A tyrosine on one helix of the target, flanked by a glutamate and lying about a turn from a leucine, was the landmark of this binding site. The target was a DUF433 domain-containing protein from Candidatus Moduliflexota, and the binder was a nanobody. All structures and binding effects described here were predicted by computation, and none was measured in a laboratory.

Target sequence: MNTFHEIATEHPYIVKIAGICGGCPIIKTTRTPVQAIVEYYRLGLNAYEILTELSHITEAQLHDALSYFYDHKEEIEAGIEADHQVIRQHEHAQRQNTEGNASA

Starting nanobody: QVKLQESGGGLVQPGESLTLSCAVSVRSLSDYVLGWYRQAPGKQREMVASITRKDGANYLDSVKGRFTVSRDNTKNTVKLQMNSLKPEDTAIYYCNAAPFSPGRFYSYWGQGTQVTVSS

Numbering is sequential along each chain and follows no antibody scheme. At the start, the binder's CDR3 covered that tyrosine, Y40, and its neighbours, while CDR2 met the target's L43, G44, E49 and E53. Each variant was built on the best design so far, the incumbent, and compared with it.

The first variant changed A to L at position 98 in CDR3, where alanine only grazed the target's L43. The prediction was a regression from the incumbent. Leucine reached the target's E39, Y40 and L43, but the binder moved, and its S101 and P102 lost their backbone hydrogen bonds to the target's Y40 and T32. Those losses probably outweighed the added packing.

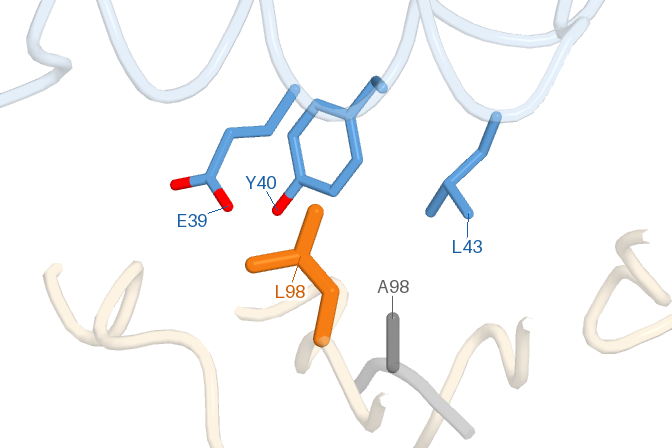
A to L at position 98 beside target E39, Y40 and L43, with the old side chain gray, the new one orange and target residues blue. Here and below, any dashes link polar atoms that lie close in one sampled model; a bond that most other predictions lack is treated as absent in the text.

Next came G to Y at position 56, P to I at position 102 and R to H at position 104. The glycine had brushed the target's E49, the proline had met its T32 and H56, and the arginine had formed a salt bridge with its D83. The modelled interface was far worse than the incumbent's. No reliable binding arrangement emerged, so lost proline rigidity and lost charge were only possible explanations.

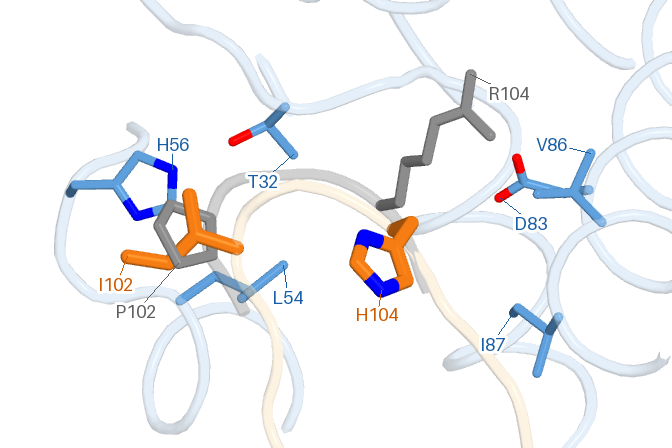
P to I at position 102 and R to H at position 104, with target T32, H56 and D83 among the residues shown.

Another variant combined F to W at position 100, S to W at position 101 and G to M at position 103. The phenylalanine had rested against the target's Y40, L45, E53 and L54, the serine backbone had hydrogen-bonded to Y40, and the glycine had skimmed R31, P33 and A36. As a result, predicted affinity fell sharply. The binder could not be placed with confidence, perhaps because three enlargements crowded one short stretch of CDR3.

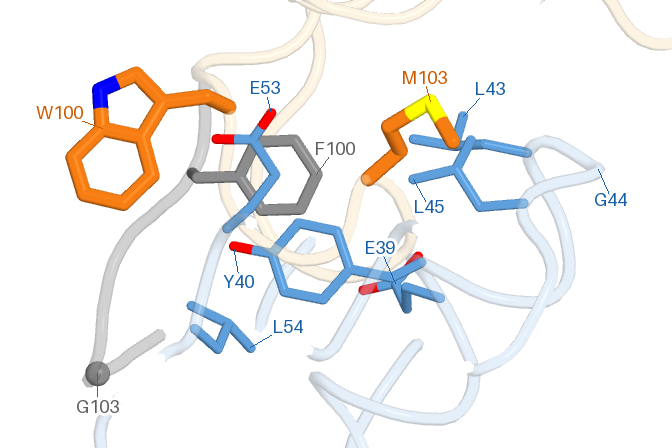
F to W at position 100 and G to M at position 103, laid onto the earlier pose near target Y40, L45 and L54.

F to W at position 100 was then joined by S to A at position 101 and P to D at position 102, replacing the ring against the target's Y40 and the backbone partners of its Y40 and T32. With these, the binder appeared in the model to bind far less tightly. Its position was again uncertain, and no single substitution could be blamed.

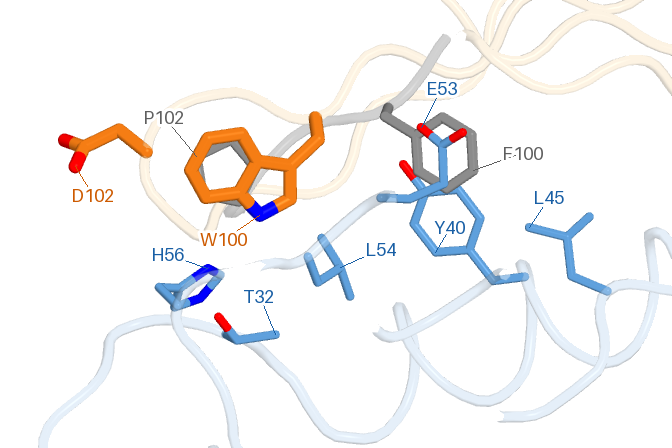
F to W at position 100 and P to D at position 102 near target T32, Y40, L54 and H56.

The next set was N to H at position 58, R to K at position 104 and F to V at position 105. The asparagine had hydrogen-bonded to the target's G44 backbone and E49, the arginine had paired with its D83, and the phenylalanine had covered its A36, E39, Y40 and L43. The computed result was a large regression, with no dependable pose. Valine may have left too much of that helix uncovered, though it was not tested alone.

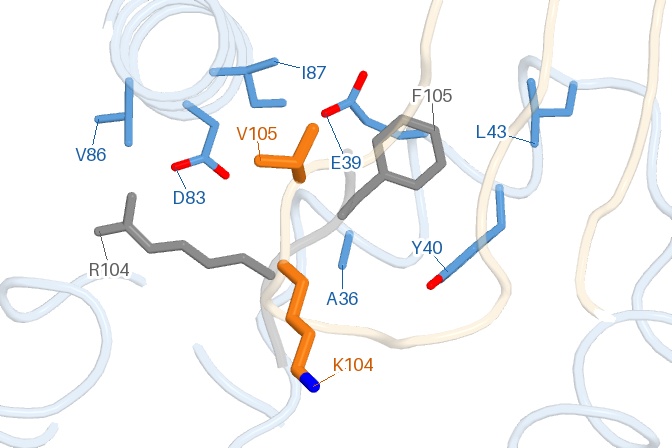
F to V at position 105 and R to K at position 104, laid onto the earlier pose near target A36, Y40, L43 and D83.

Then came T to S at position 52, F to H at position 100 and S to L at position 107. The threonine had leaned on the target's E49, the phenylalanine had filled the patch around its Y40 and L54, and the serine had no consistent partner. The predicted interface was much poorer, and the docking was unresolved. A polar ring on a largely nonpolar patch was one plausible cause.

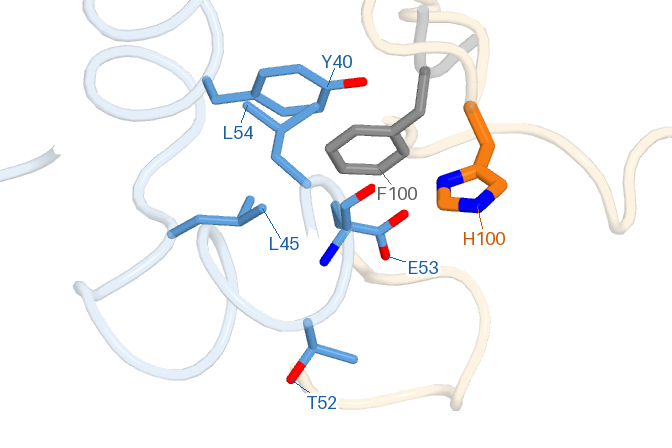
F to H at position 100 near target Y40, L45, E53 and L54.

R to I at position 53, N to T at position 58 and R to Y at position 104 replaced the partners of the target's E53, G44 and E49, and D83, respectively. Expected affinity decreased steeply, and no trustworthy complex was found. Removing two salt-bridging arginines from an acidic surface could have contributed. The starting design remained the incumbent.

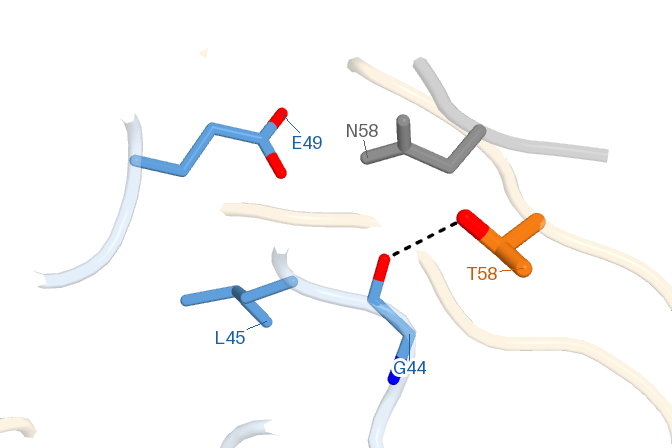
N to T at position 58 near target G44, L45 and E49.

N to H at position 58 was next tried alone, at the CDR2 residue that touched the target's G44 and hydrogen-bonded to its backbone and to E49. With this substitution, the binder was predicted to bind more tightly, and the variant became the incumbent. Histidine kept the same contacts, so they did not explain the gain. Its flat ring may simply have fitted better over the glycine.

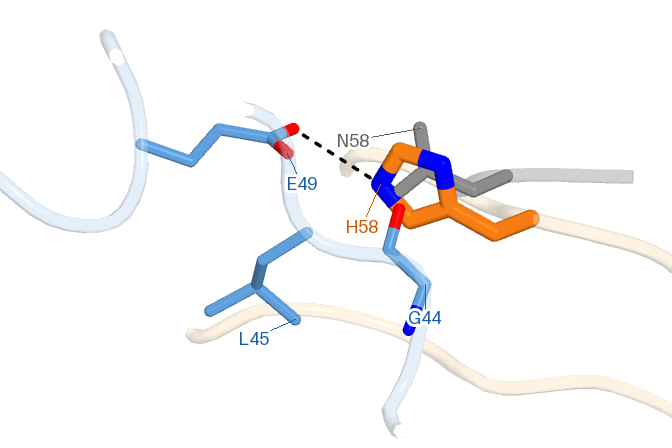
N to H at position 58 beside target G44, L45 and E49.

On that background came A to L at position 98, P to R at position 99 and F to W at position 100. The alanine and proline had only grazed the target's L43 and Y40, while the phenylalanine had lain against its Y40, L45, E53 and L54. The prediction was an improvement, and all three substitutions passed into the new incumbent.

The binder settled differently. Its L98 pressed against the target's E39, Y40 and L43, while its R99 hardly met the target. Its W100 contacted the target's T32, L54 and H56 and made a backbone hydrogen bond to Y40. Binder V33 traded the target's L43 for Y40 and E53, and framework Y37 picked up L43. Binder S101 and P102 lost their hydrogen bonds. Since leucine alone and tryptophan in other company had fared badly, the benefit probably depended on the combination.

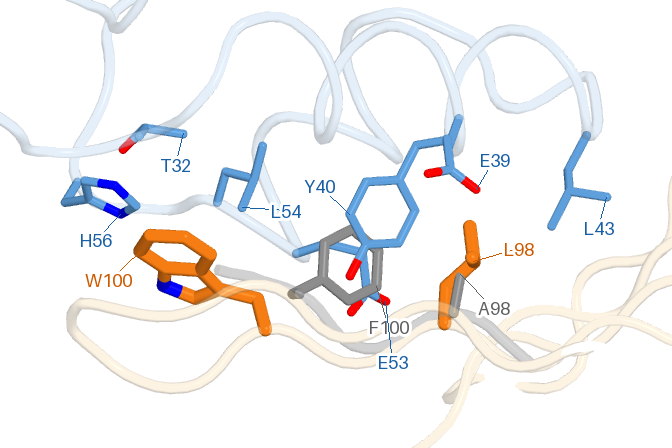
F to W at position 100 and A to L at position 98, with the old binder laid onto the new pose near target T32, Y40, L43 and H56.

The following variant made A to T at position 57, H to N at position 58 and W to F at position 100. The alanine had no lasting contact, the histidine had met the target's G44, L45 and E49, and the tryptophan had met its T32, Y40, L54 and H56. The modelled interface was worse than the incumbent's. Threonine found no partner, asparagine lost L45 and the G44 hydrogen bond, and phenylalanine kept the packing without the Y40 hydrogen bond. Either reversion could have accounted for the decline.

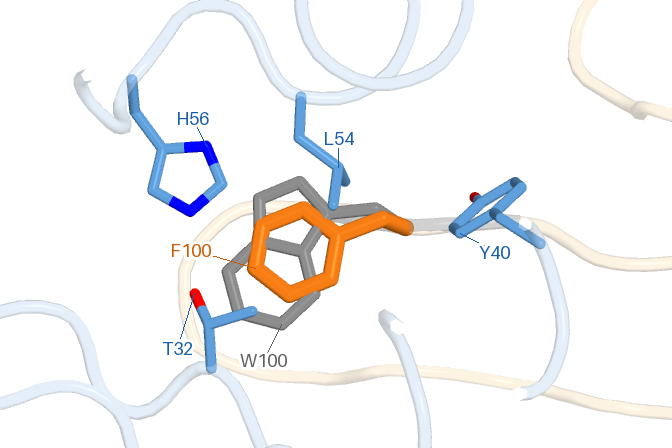
W to F at position 100, with the old binder laid onto the new pose near target T32, Y40, L54 and H56.

S to A at position 50 altered a CDR2 serine that touched the target's L43 and hydrogen-bonded to its backbone. As a result, predicted affinity decreased. Alanine still touched L43 but could not make the bond, which suggested that the hydroxyl mattered.

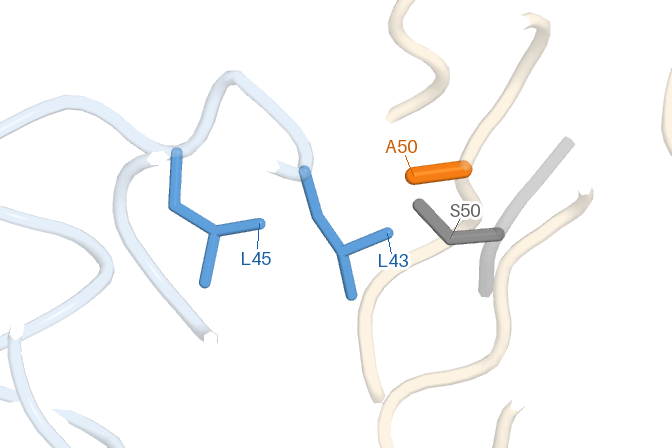
S to A at position 50 beside target L43 and L45.

L to V at position 34 changed a CDR1 residue with only a glancing contact to the target's L43. With valine, the binder appeared in the model to bind about as tightly, and the incumbent stayed. The contact remained marginal. Binder R45 and Y94 gained contacts with the target's H84 and R88, without evident benefit.

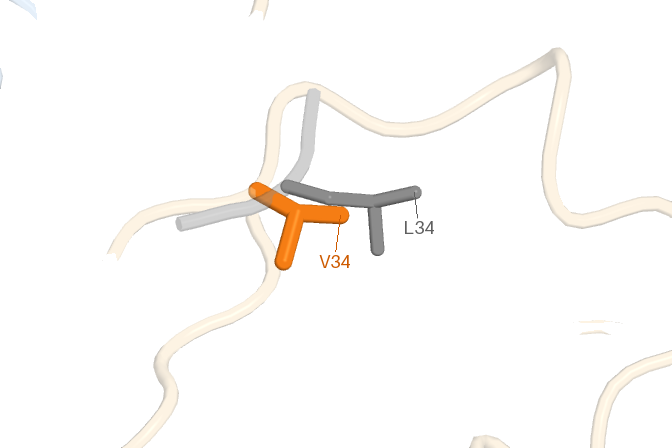
L to V at position 34, with no target residue close enough to be drawn.

L to H at position 98 replaced the leucine seated against the target's E39, Y40 and L43. This was a large predicted regression. Histidine kept E39 and Y40 but lost L43. Binder V33 and M47 also let go of the target's L45 and R42, and binder W100 lost its hydrogen bond. A rigid, polar ring seemed a poor fit for this hydrophobic spot.

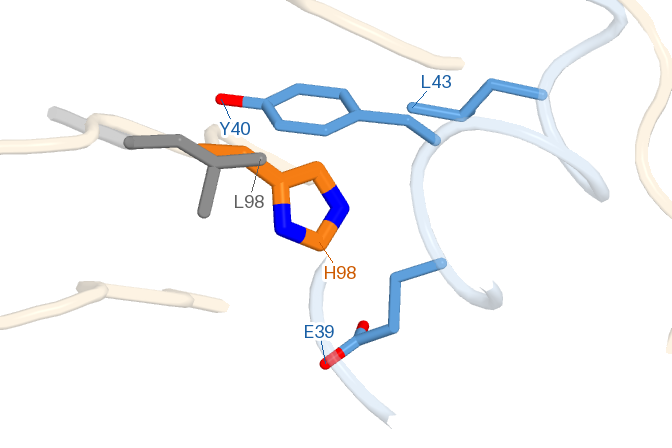
L to H at position 98 beside target E39, Y40 and L43.

L to Q at position 98 put a flexible amide in place of the same leucine, against the same three target residues. The computed interface was far worse than the incumbent's. Glutamine touched the target's L43 and hydrogen-bonded to E39, but no longer covered Y40. The new bond apparently could not repay the lost nonpolar burial.

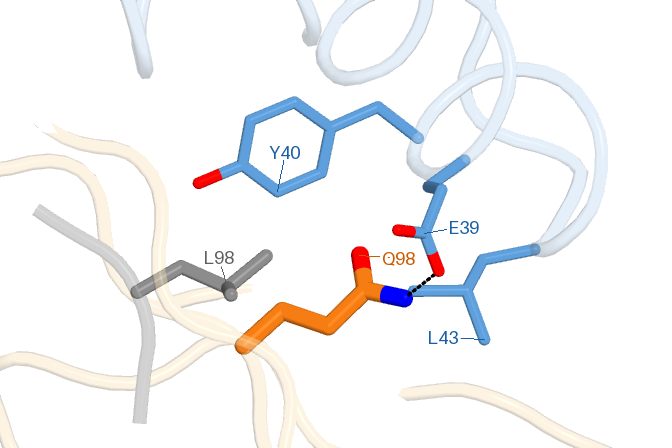
L to Q at position 98 beside target E39, Y40 and L43.

S to Q at position 50 lengthened the side chain that bonded to the target's L43 backbone. Predicted affinity dropped heavily, and the model offered no convincing placement. Taken with the alanine result, this suggested a tight space needing a short hydrogen-bond donor.

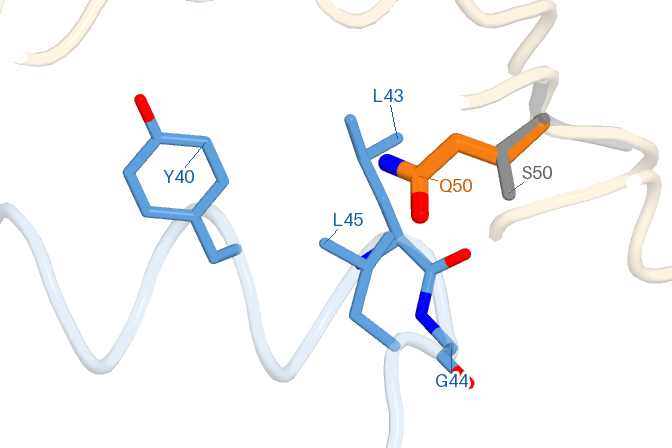
S to Q at position 50, laid onto the earlier pose near target Y40, L43, G44 and L45.

Next were V to A at position 33, L to V at position 98 and W to Y at position 100. The valine had contacted the target's Y40, L45 and E53, the leucine its E39, Y40 and L43, and the tryptophan its T32, Y40, L54 and H56. With these, the binder was expected to bind far less tightly. It shifted, leaving alanine and valine with only the target's L43, while tyrosine lay against P33, A36, Y40 and L54. Shrinking three side chains together probably loosened the core of the interface.

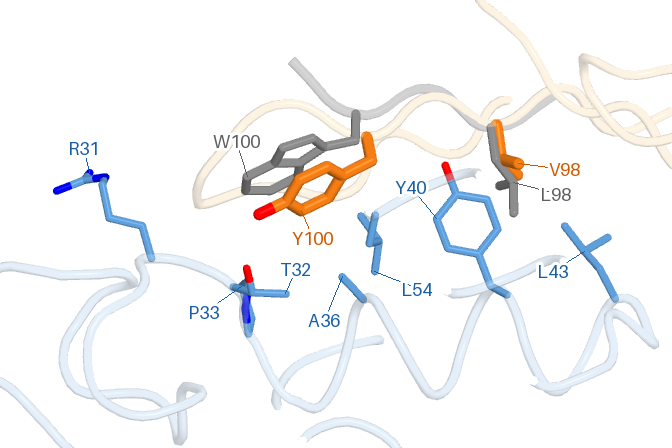
W to Y at position 100 and L to V at position 98, with the old binder laid onto the new pose near target P33, A36, Y40 and L43.

W to I at position 100 removed the ring that spanned the target's T32, L54 and H56, at the residue whose backbone bonded to Y40. The prediction was a severe regression. The binder moved, and isoleucine touched the target's A36, Y40 and L54 but lost T32, H56 and the hydrogen bond. Hydrophobicity alone seemed insufficient without a broad ring.

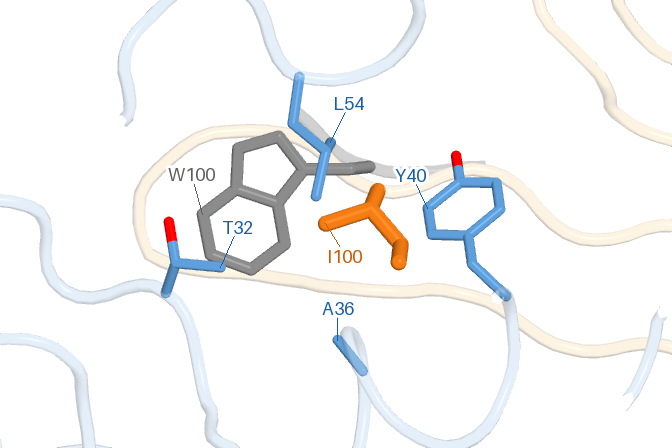
W to I at position 100, with the old binder laid onto the new pose near target T32, A36, Y40 and L54.

Another variant combined H to R at position 58, R to D at position 99 and F to H at position 105. The histidine had engaged the target's G44, L45 and E49, the arginine had skimmed its Y40, and the phenylalanine had covered its A36, E39 and Y40. The modelled interface was much worse. The new arginine kept G44 and formed a salt bridge with E49 but lost L45, while aspartate stayed peripheral. The new histidine only brushed the target's R31 and P33. Uncovering the helix was a likely cost, though the three effects could not be separated.

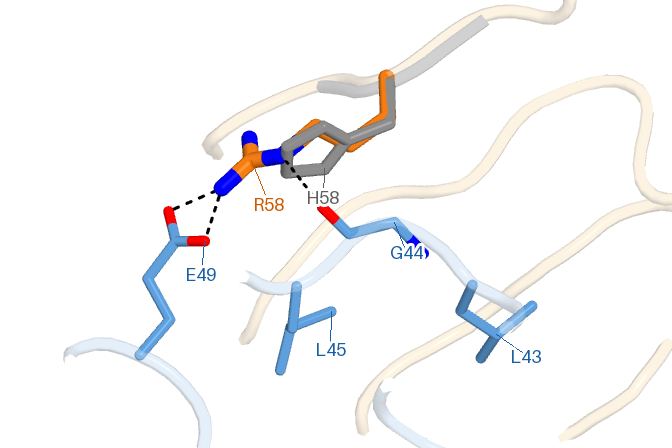
H to R at position 58, with the old binder laid onto the new pose near target L43, G44, L45 and E49.

The best design overall carried N to H at position 58, A to L at position 98, P to R at position 99 and F to W at position 100. It was predicted to bind far better than the start, with a confidently modelled interface.

Final nanobody: QVKLQESGGGLVQPGESLTLSCAVSVRSLSDYVLGWYRQAPGKQREMVASITRKDGAHYLDSVKGRFTVSRDNTKNTVKLQMNSLKPEDTAIYYCNALRWSPGRFYSYWGQGTQVTVSS

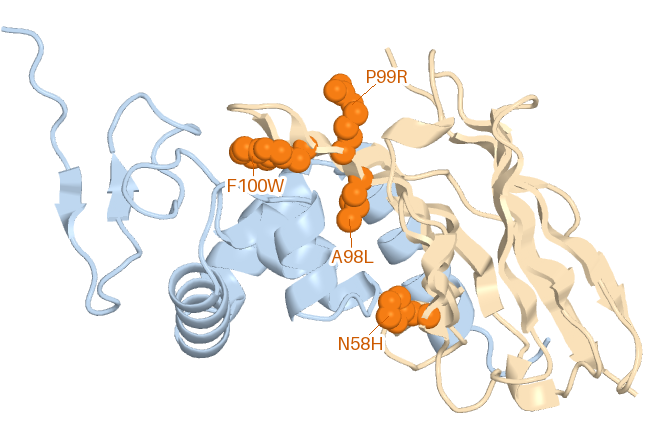
The whole final complex, with the target pale blue, the binder pale orange and side chains that differ from the start as orange spheres.

The predictions favored nonpolar cover over the target's Y40, L43 and L45, supplied by binder V33, L98 and F105 with help from framework Y37 and M47. In the final pose, they favored leucine at position 98 and a broad aromatic, tryptophan, at position 100, reaching the target's T32, L54 and H56. Around that core, they favored a small hydroxyl at position 50 for the target's L43 backbone and histidine at position 58 for its G44 and E49. Binder R53 paired with the target's E53, although its contribution was never isolated.

The predictions argued against polar residues at position 98, isoleucine at position 100, and removing the hydroxyl or lengthening the side chain at position 50. Replacing binder V33 or F105 also looked risky, though that evidence came only from combined substitutions. Above all, they favored keeping the target's tyrosine and nearby leucines covered, even over gaining a new hydrogen bond or salt bridge.